Student: The target is a non-specific lipid-transfer protein from Lamiales: MMFCLVITAPPPHAEAAITCARVLSGLSPCLVYLQRGGPVPPSCCDGVRSLNNDAPTTPDVQAACRCIKSLVPSAGANPTFVNSLAGICHVNIPYKYSPSLDCSK

The starting binder is a nanobody: QVQLVESGGGLVQSGDSLRLSCTASGRISSIILTGWYRQAPGKRRELVADIMRGVGEDYADSVKGRFTISRDNTKDTVYLQMNSLKPEDTAVYYCNAILAGTLGEYWGKGTQVTVSS

Predicted structure:
Amino acid sequence: MMFCLVITAPPPHAEAAITCARVLSGLSPCLVYLQRGGPVPPSCCDGVRSLNNDAPTTPDVQAACRCIKSLVPSAGANPTFVNSLAGICHVNIPYKYSPSLDCSK
Amino acid sequence: QVQLVESGGGLVQSGDSLRLSCTASGRISSIILTGWYRQAPGKRRELVADIMRGVGEDYADSVKGRFTISRDNTKDTVYLQMNSLKPEDTAVYYCNAILAGTLGEYWGKGTQVTVSS
């Protein structure tokens, strides 16, 4: 039976569904932690988890990456705290932020 | 606090153009994301276009190619150029802004755009 090709033929549209407005809304509870460190509110981890769930495709992750890359310097967030957040919230995020991160990958 | 004031709405004919302006008072230099939403009677508010610093512009499919968002940081103003207007573009248009330092969200009071056939 030759049905395997159907699964590989119709890729979803390449355009991301996630928006920067969604990213900012999801991360706003994290803001104080991202700026100054200290305790991470439960609402922050809920937001991180929700955003991770809303970005299931590669285009979604790339779009969120671009928004975060602008957010970090604009909000005065500390890159170290940004990178610690996934571990603190127990969310599996497959890449690390850096100022030179290439969001096309 | 930041106040957003829309202007440029009005009554026009199908096929006409309008330019909406949104001027912020207060600490406009801290705006990271700004844009336009619209709400027609009986419908939910929908994103029309926004622009984020360092990222660029995003548009609703229904307005791509007809509407253009732009931002003039020297005047603390965001613009929406609306070309080839259709009766379905009739709505109250709201300016929205999110501040970088607090991620606080602000809305204008809205400006009516009416497109007659």

Where do they meet?

Tutor: On a mostly helical surface. The binder's Ile32 and Leu33 in CDR1, Met52 in CDR2 and Leu103 in CDR3 cover a hydrophobic patch that includes target Cys20, Leu24, Leu31 and Leu71. Numbering is sequential along each chain, with no antibody scheme. All structures and outcomes here are computed, without experimental support.

Student: Is the first step, V55I on the binder, likely to gain or lose affinity?

Tutor: It is predicted to lose affinity. Binder Val55 rests on target Cys20, whereas isoleucine meets target Ser70 in a shifted pose. Binder Arg53 trades its original hydrogen bonds for one to the target's Ser74 backbone, and binder Ile32 leaves target Leu71. That rearrangement may be the cost.

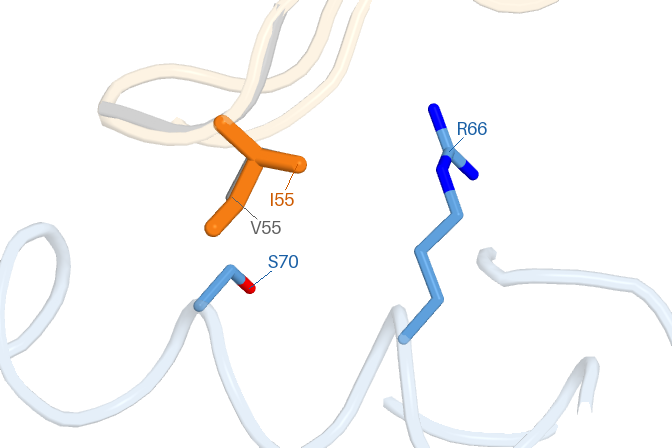
V55I near target Arg66 and Ser70, with the old binder laid onto the new pose (old side chain gray, new orange, target residues blue). Each close-up shows one of several predicted models, with close polar atoms joined by dashes; the text follows the consensus of the predictions, so the two can differ.

Student: Are R53W, I98P and T102S together a gain or a loss?

Tutor: A large predicted loss, with no reliable pose. Originally, binder Arg53 hydrogen-bonds to target Ser70 and Ser74, Ile98 contacts target Leu24, and Thr102 grazes target Leu31. Proline might distort CDR3, but the effects cannot be separated.

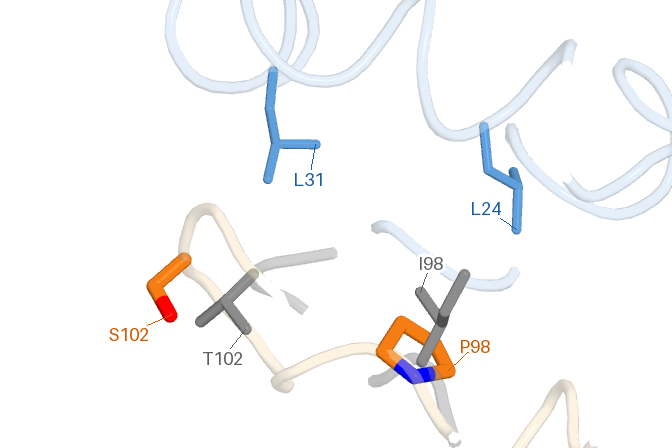
I98P and T102S laid onto the earlier pose, beside target Leu24 and Leu31.

Student: True or false: R53Q, G54V and L103V would boost affinity.

Tutor: False; predicted affinity falls steeply, and the binder's placement becomes uncertain. Valine may fall short of target Leu31 and Leu71, which binder Leu103 reaches, though either CDR2 mutation near target Ser70 could also hurt.

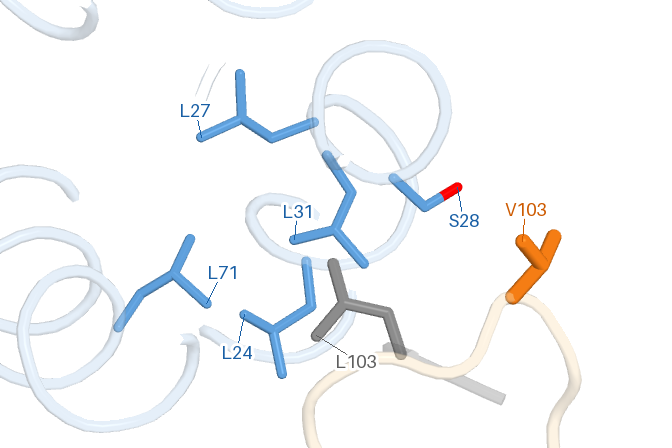
L103V laid onto the earlier pose, among target Leu24, Leu27, Leu31 and Leu71.

Student: Would I32T tighten or loosen the grip?

Tutor: Loosen it greatly, by prediction, leaving no dependable pose. Binder Ile32 lies against target Leu71 and Ser74. Threonine is smaller and more polar, so this lone mutation suggests that hydrophobic coverage matters here.

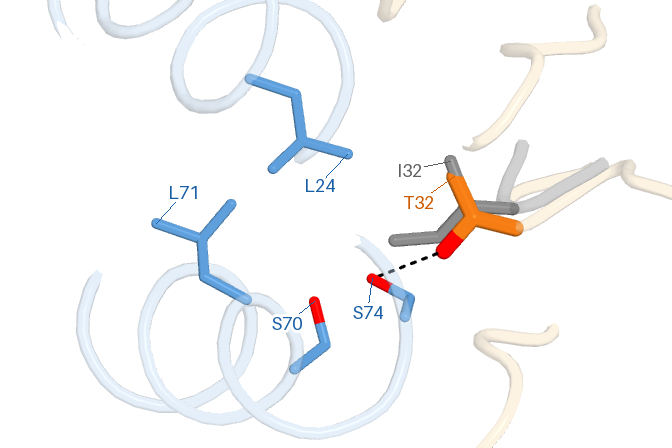
I32T beside target Leu24, Ser70, Leu71 and Ser74.

Student: Does G101I with L103I gain or lose affinity?

Tutor: It is expected to lose heavily, and no clear pose emerges. Binder Gly101 makes a backbone hydrogen bond to target Gln35, while Leu103 sits against target leucines. Isoleucine branches close to the backbone, which could strain either position.

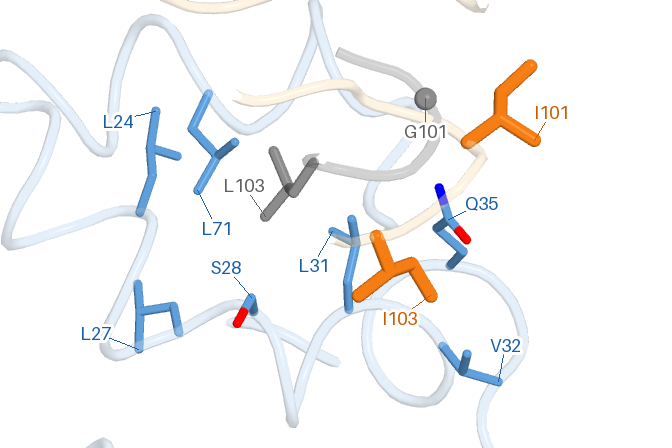
G101I and L103I near target Leu31, Gln35 and Leu71.

Student: A100I with L103F: gain or loss?

Tutor: Seemingly a large loss, with no convincing modelled pose. Binder Ala100 already touches target Ser74, and Leu103 fits against target Leu31 and Leu71. Enlarging both may overcrowd the interface.

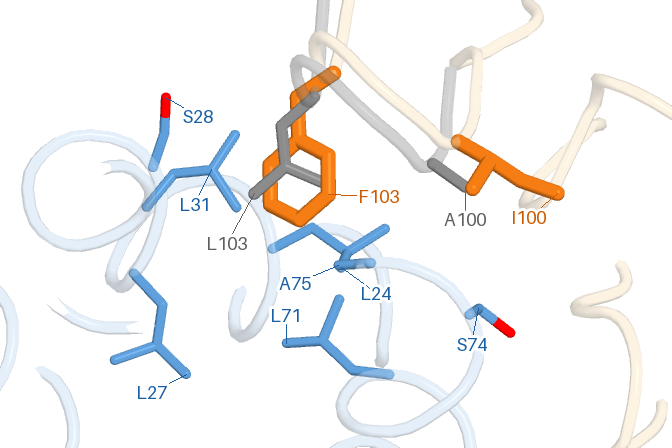
A100I and L103F near target Leu31, Leu71 and Ser74.

Student: True or false: L33E with T102N would raise affinity.

Tutor: False; computed affinity drops sharply, and the pose is unresolved. Binder Leu33 covers target Ala21 and Leu24, where burying glutamate's charge would probably be costly. Binder Thr102 makes only glancing contact, but its replacement may contribute.

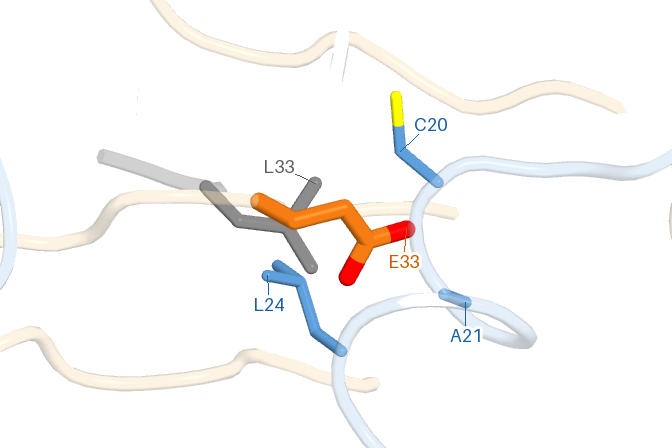
L33E facing target Cys20, Ala21 and Leu24.

Student: Would G54L with L103Y tighten or loosen the hold?

Tutor: Loosen it severely, the prediction says, without settling on a pose. Binder Gly54 skims target Ser70 and may have little room to grow, while tyrosine brings a bulky ring and a hydroxyl to the target's leucine patch.

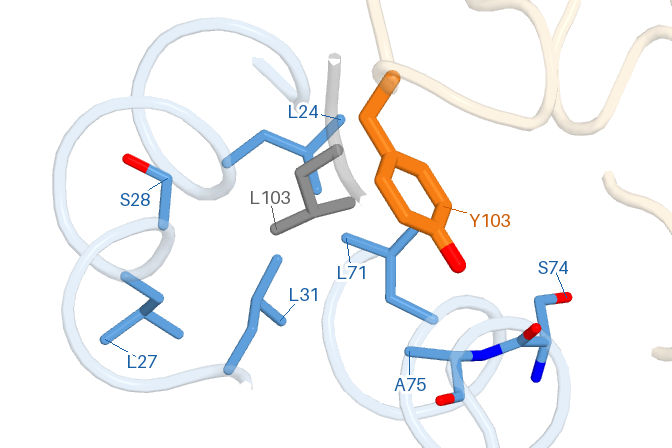
L103Y among target Leu24, Leu27, Leu31 and Leu71.

Student: Is G101S likely to gain or lose affinity?

Tutor: It is predicted to gain, and this variant becomes the working design. Serine keeps glycine's backbone hydrogen bond to target Gln35, so the contacts don't explain the improvement. Perhaps it steadies the loop.

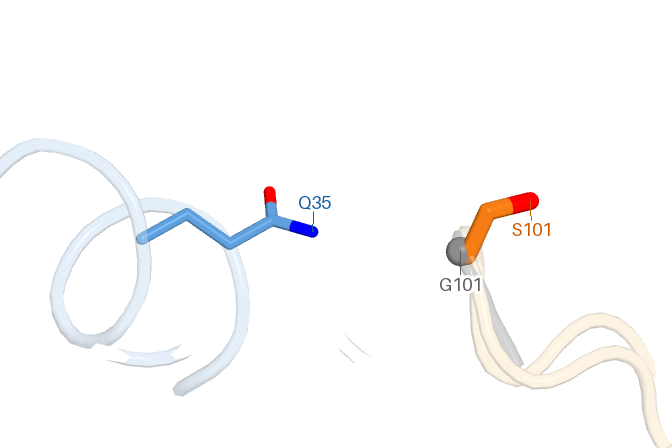
G101S beside target Gln35.

Student: On that background, are I32V, R53G and L103I a gain or a loss?

Tutor: A large predicted loss, with no trustworthy placement. The mutations shorten binder Ile32 beside target Leu71, remove the arginine side chain near target Ser74, and reshape binder Leu103 against target Ser28, Leu31 and Leu71. Any could be responsible.

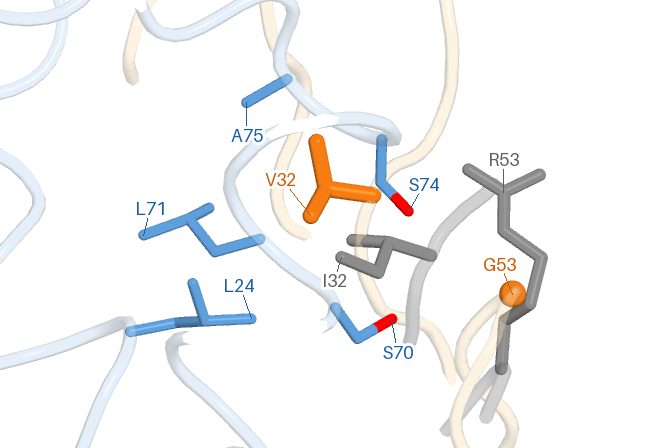
I32V and R53G near target Ser70, Leu71 and Ser74.

Student: True or false: R53L alone would boost affinity.

Tutor: False; predicted affinity goes down. The backbone hydrogen bond to target Ser70 survives, but leucine cannot supply arginine's bond to target Ser74. Binder Ala100 also leaves that serine, and a new contact between binder Ile32 and target Leu24 apparently fails to compensate.

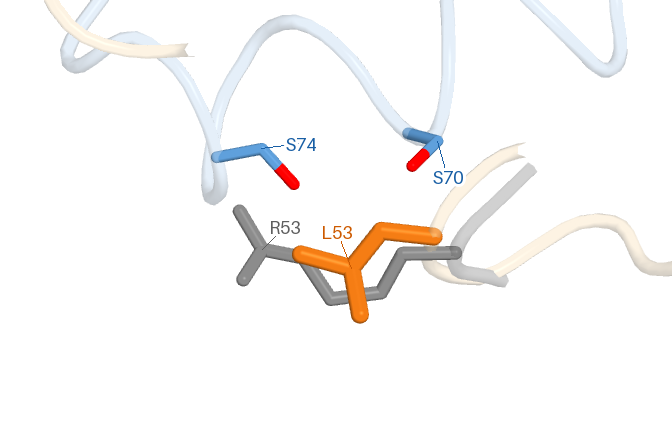
R53L beside target Ser70 and Ser74.

Student: Would L33R with V55M tighten or loosen the grip?

Tutor: The modelled grip is far looser, with no credible pose. Arginine puts a charge where binder Leu33 meets nonpolar target Ala21 and Leu24. Lengthening binder Val55 beside target Cys20 may also interfere.

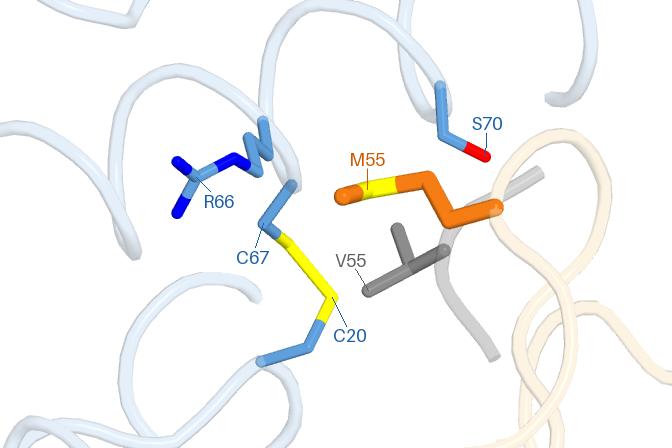
V55M near target Cys20, Arg66, Cys67 and Ser70.

Student: Does M52L with G104R gain or lose affinity?

Tutor: It is expected to gain, and both join the working design. Binder Met52 contacts target Cys20, Leu24 and Cys67; in a shifted pose, leucine contacts target Arg66, Cys67 and Ser70. Binder Arg104 just brushes target Ser28, where glycine has no steady partner. Meanwhile, binder Ile32 exchanges target Leu71 for Leu24 and Ser70, and binder Val55 leaves target Cys20. The new seating may explain the benefit, though neither mutation is tested alone.

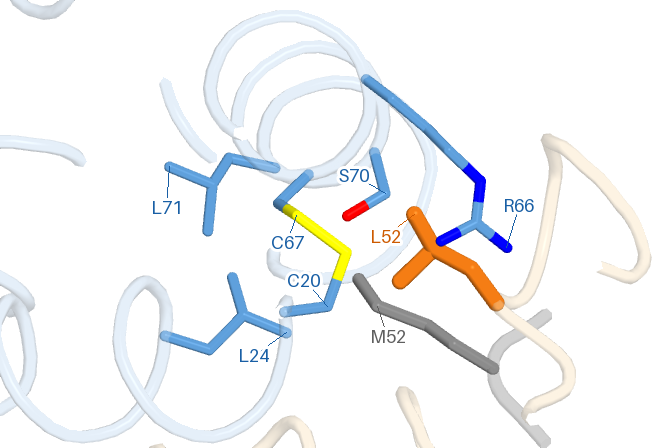
M52L among target Cys20, Leu24, Arg66, Cys67 and Ser70.

Student: Is I32P a gain or a loss, in your view?

Tutor: A large computed loss. Proline retains contact with target Ser74 but gives up target Leu24 and Ser70, and binder Arg53 stops packing against target Ser74. The ring probably lacks isoleucine's reach and may bend CDR1.

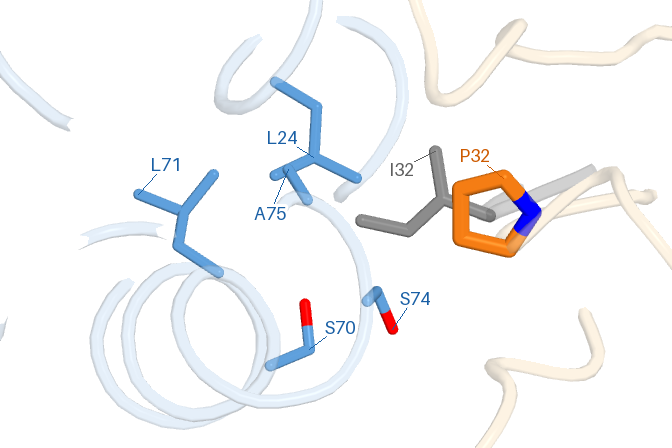
I32P beside target Leu24, Ser70 and Ser74.

Student: True or false: S30R, I31F and V55I would improve affinity.

Tutor: True, predicted affinity rises, and all three are kept. Binder positions 30 and 31 make no lasting target contact before or after. Binder Val55 now lies against target Arg66 and Ser70, and isoleucine also reaches target Lys69. Binder Arg53 gains a hydrogen bond to the target's Ser74 backbone, while binder Ile98 leaves target Leu24. V55I fares poorly in the first step, so the altered pose may suit it better, or the CDR1 mutations may help indirectly.

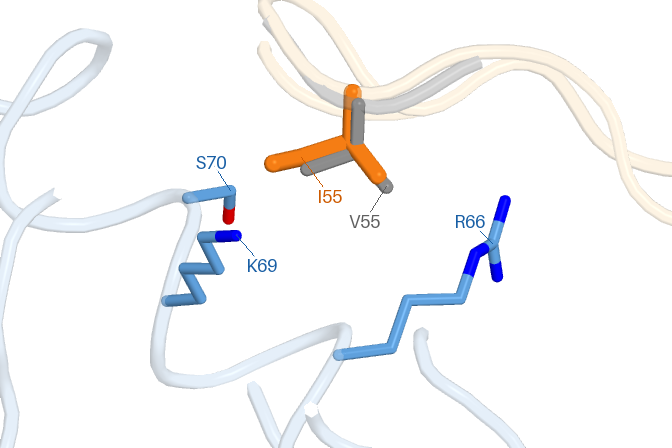
V55I beside target Arg66, Lys69 and Ser70.

Student: Would I32F with S101L tighten or loosen the hold?

Tutor: Loosen it greatly, by prediction. Phenylalanine adds target Leu71 and Ala75 to isoleucine's contacts, while binder position 101 only grazes target Leu31 either way. Despite some new packing elsewhere, binder Leu47, Ile55 and Leu103 lose target Thr19, Lys69 and Leu27, respectively. The ring may wedge the surfaces apart, or leucine may unsettle CDR3.

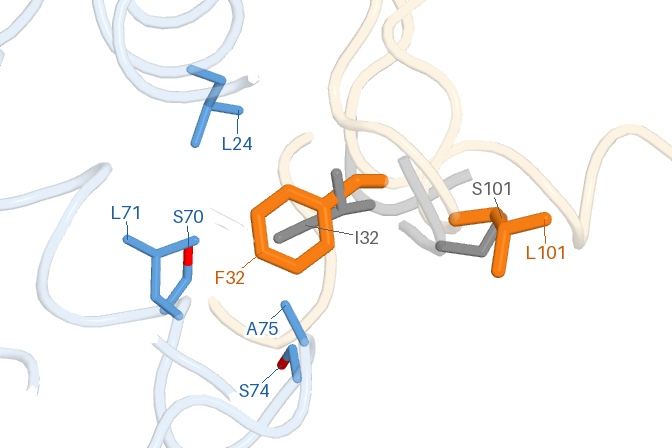
I32F and S101L, with target Leu24, Leu71, Ser74 and Ala75.

Student: Which design comes out best?

Tutor: The one carrying S30R, I31F, M52L, V55I, G101S and G104R. It has a confidently modelled interface and is predicted to bind far better than the start: QVQLVESGGGLVQSGDSLRLSCTASGRISRFILTGWYRQAPGKRRELVADILRGIGEDYADSVKGRFTISRDNTKDTVYLQMNSLKPEDTAVYYCNAILASTLREYWGKGTQVTVSS

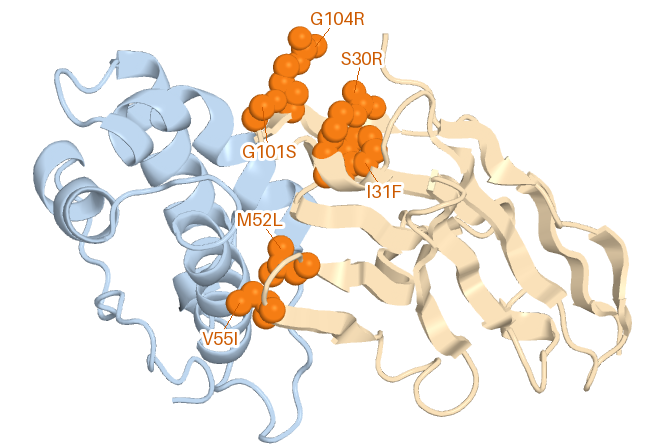
The whole final complex, with the target pale blue, the binder pale orange and side chains that differ from the start as orange spheres.

Student: What does this target want from a binder?

Tutor: The predictions favor medium-sized aliphatic side chains at the centre: binder Ile32 and Leu33 around target Leu24, Leu103 against target Leu27, Leu31 and Leu71, and binder Leu52 and Ile55 along target Arg66 and Ser70. They also favor serine at binder position 101 and a hydrogen-bonding Arg53 facing target Ser74. In the final model, binder Asp50 forms a salt bridge with target Arg66 and binder Tyr37 hydrogen-bonds to target Thr19, though no step tests either.

They disfavor threonine or proline at binder position 32 and leucine at 53. Charges at 33, aromatic rings at 32, bulky residues at 54 or 101, and replacements for Leu103 also look risky, but that evidence comes only from combined mutations.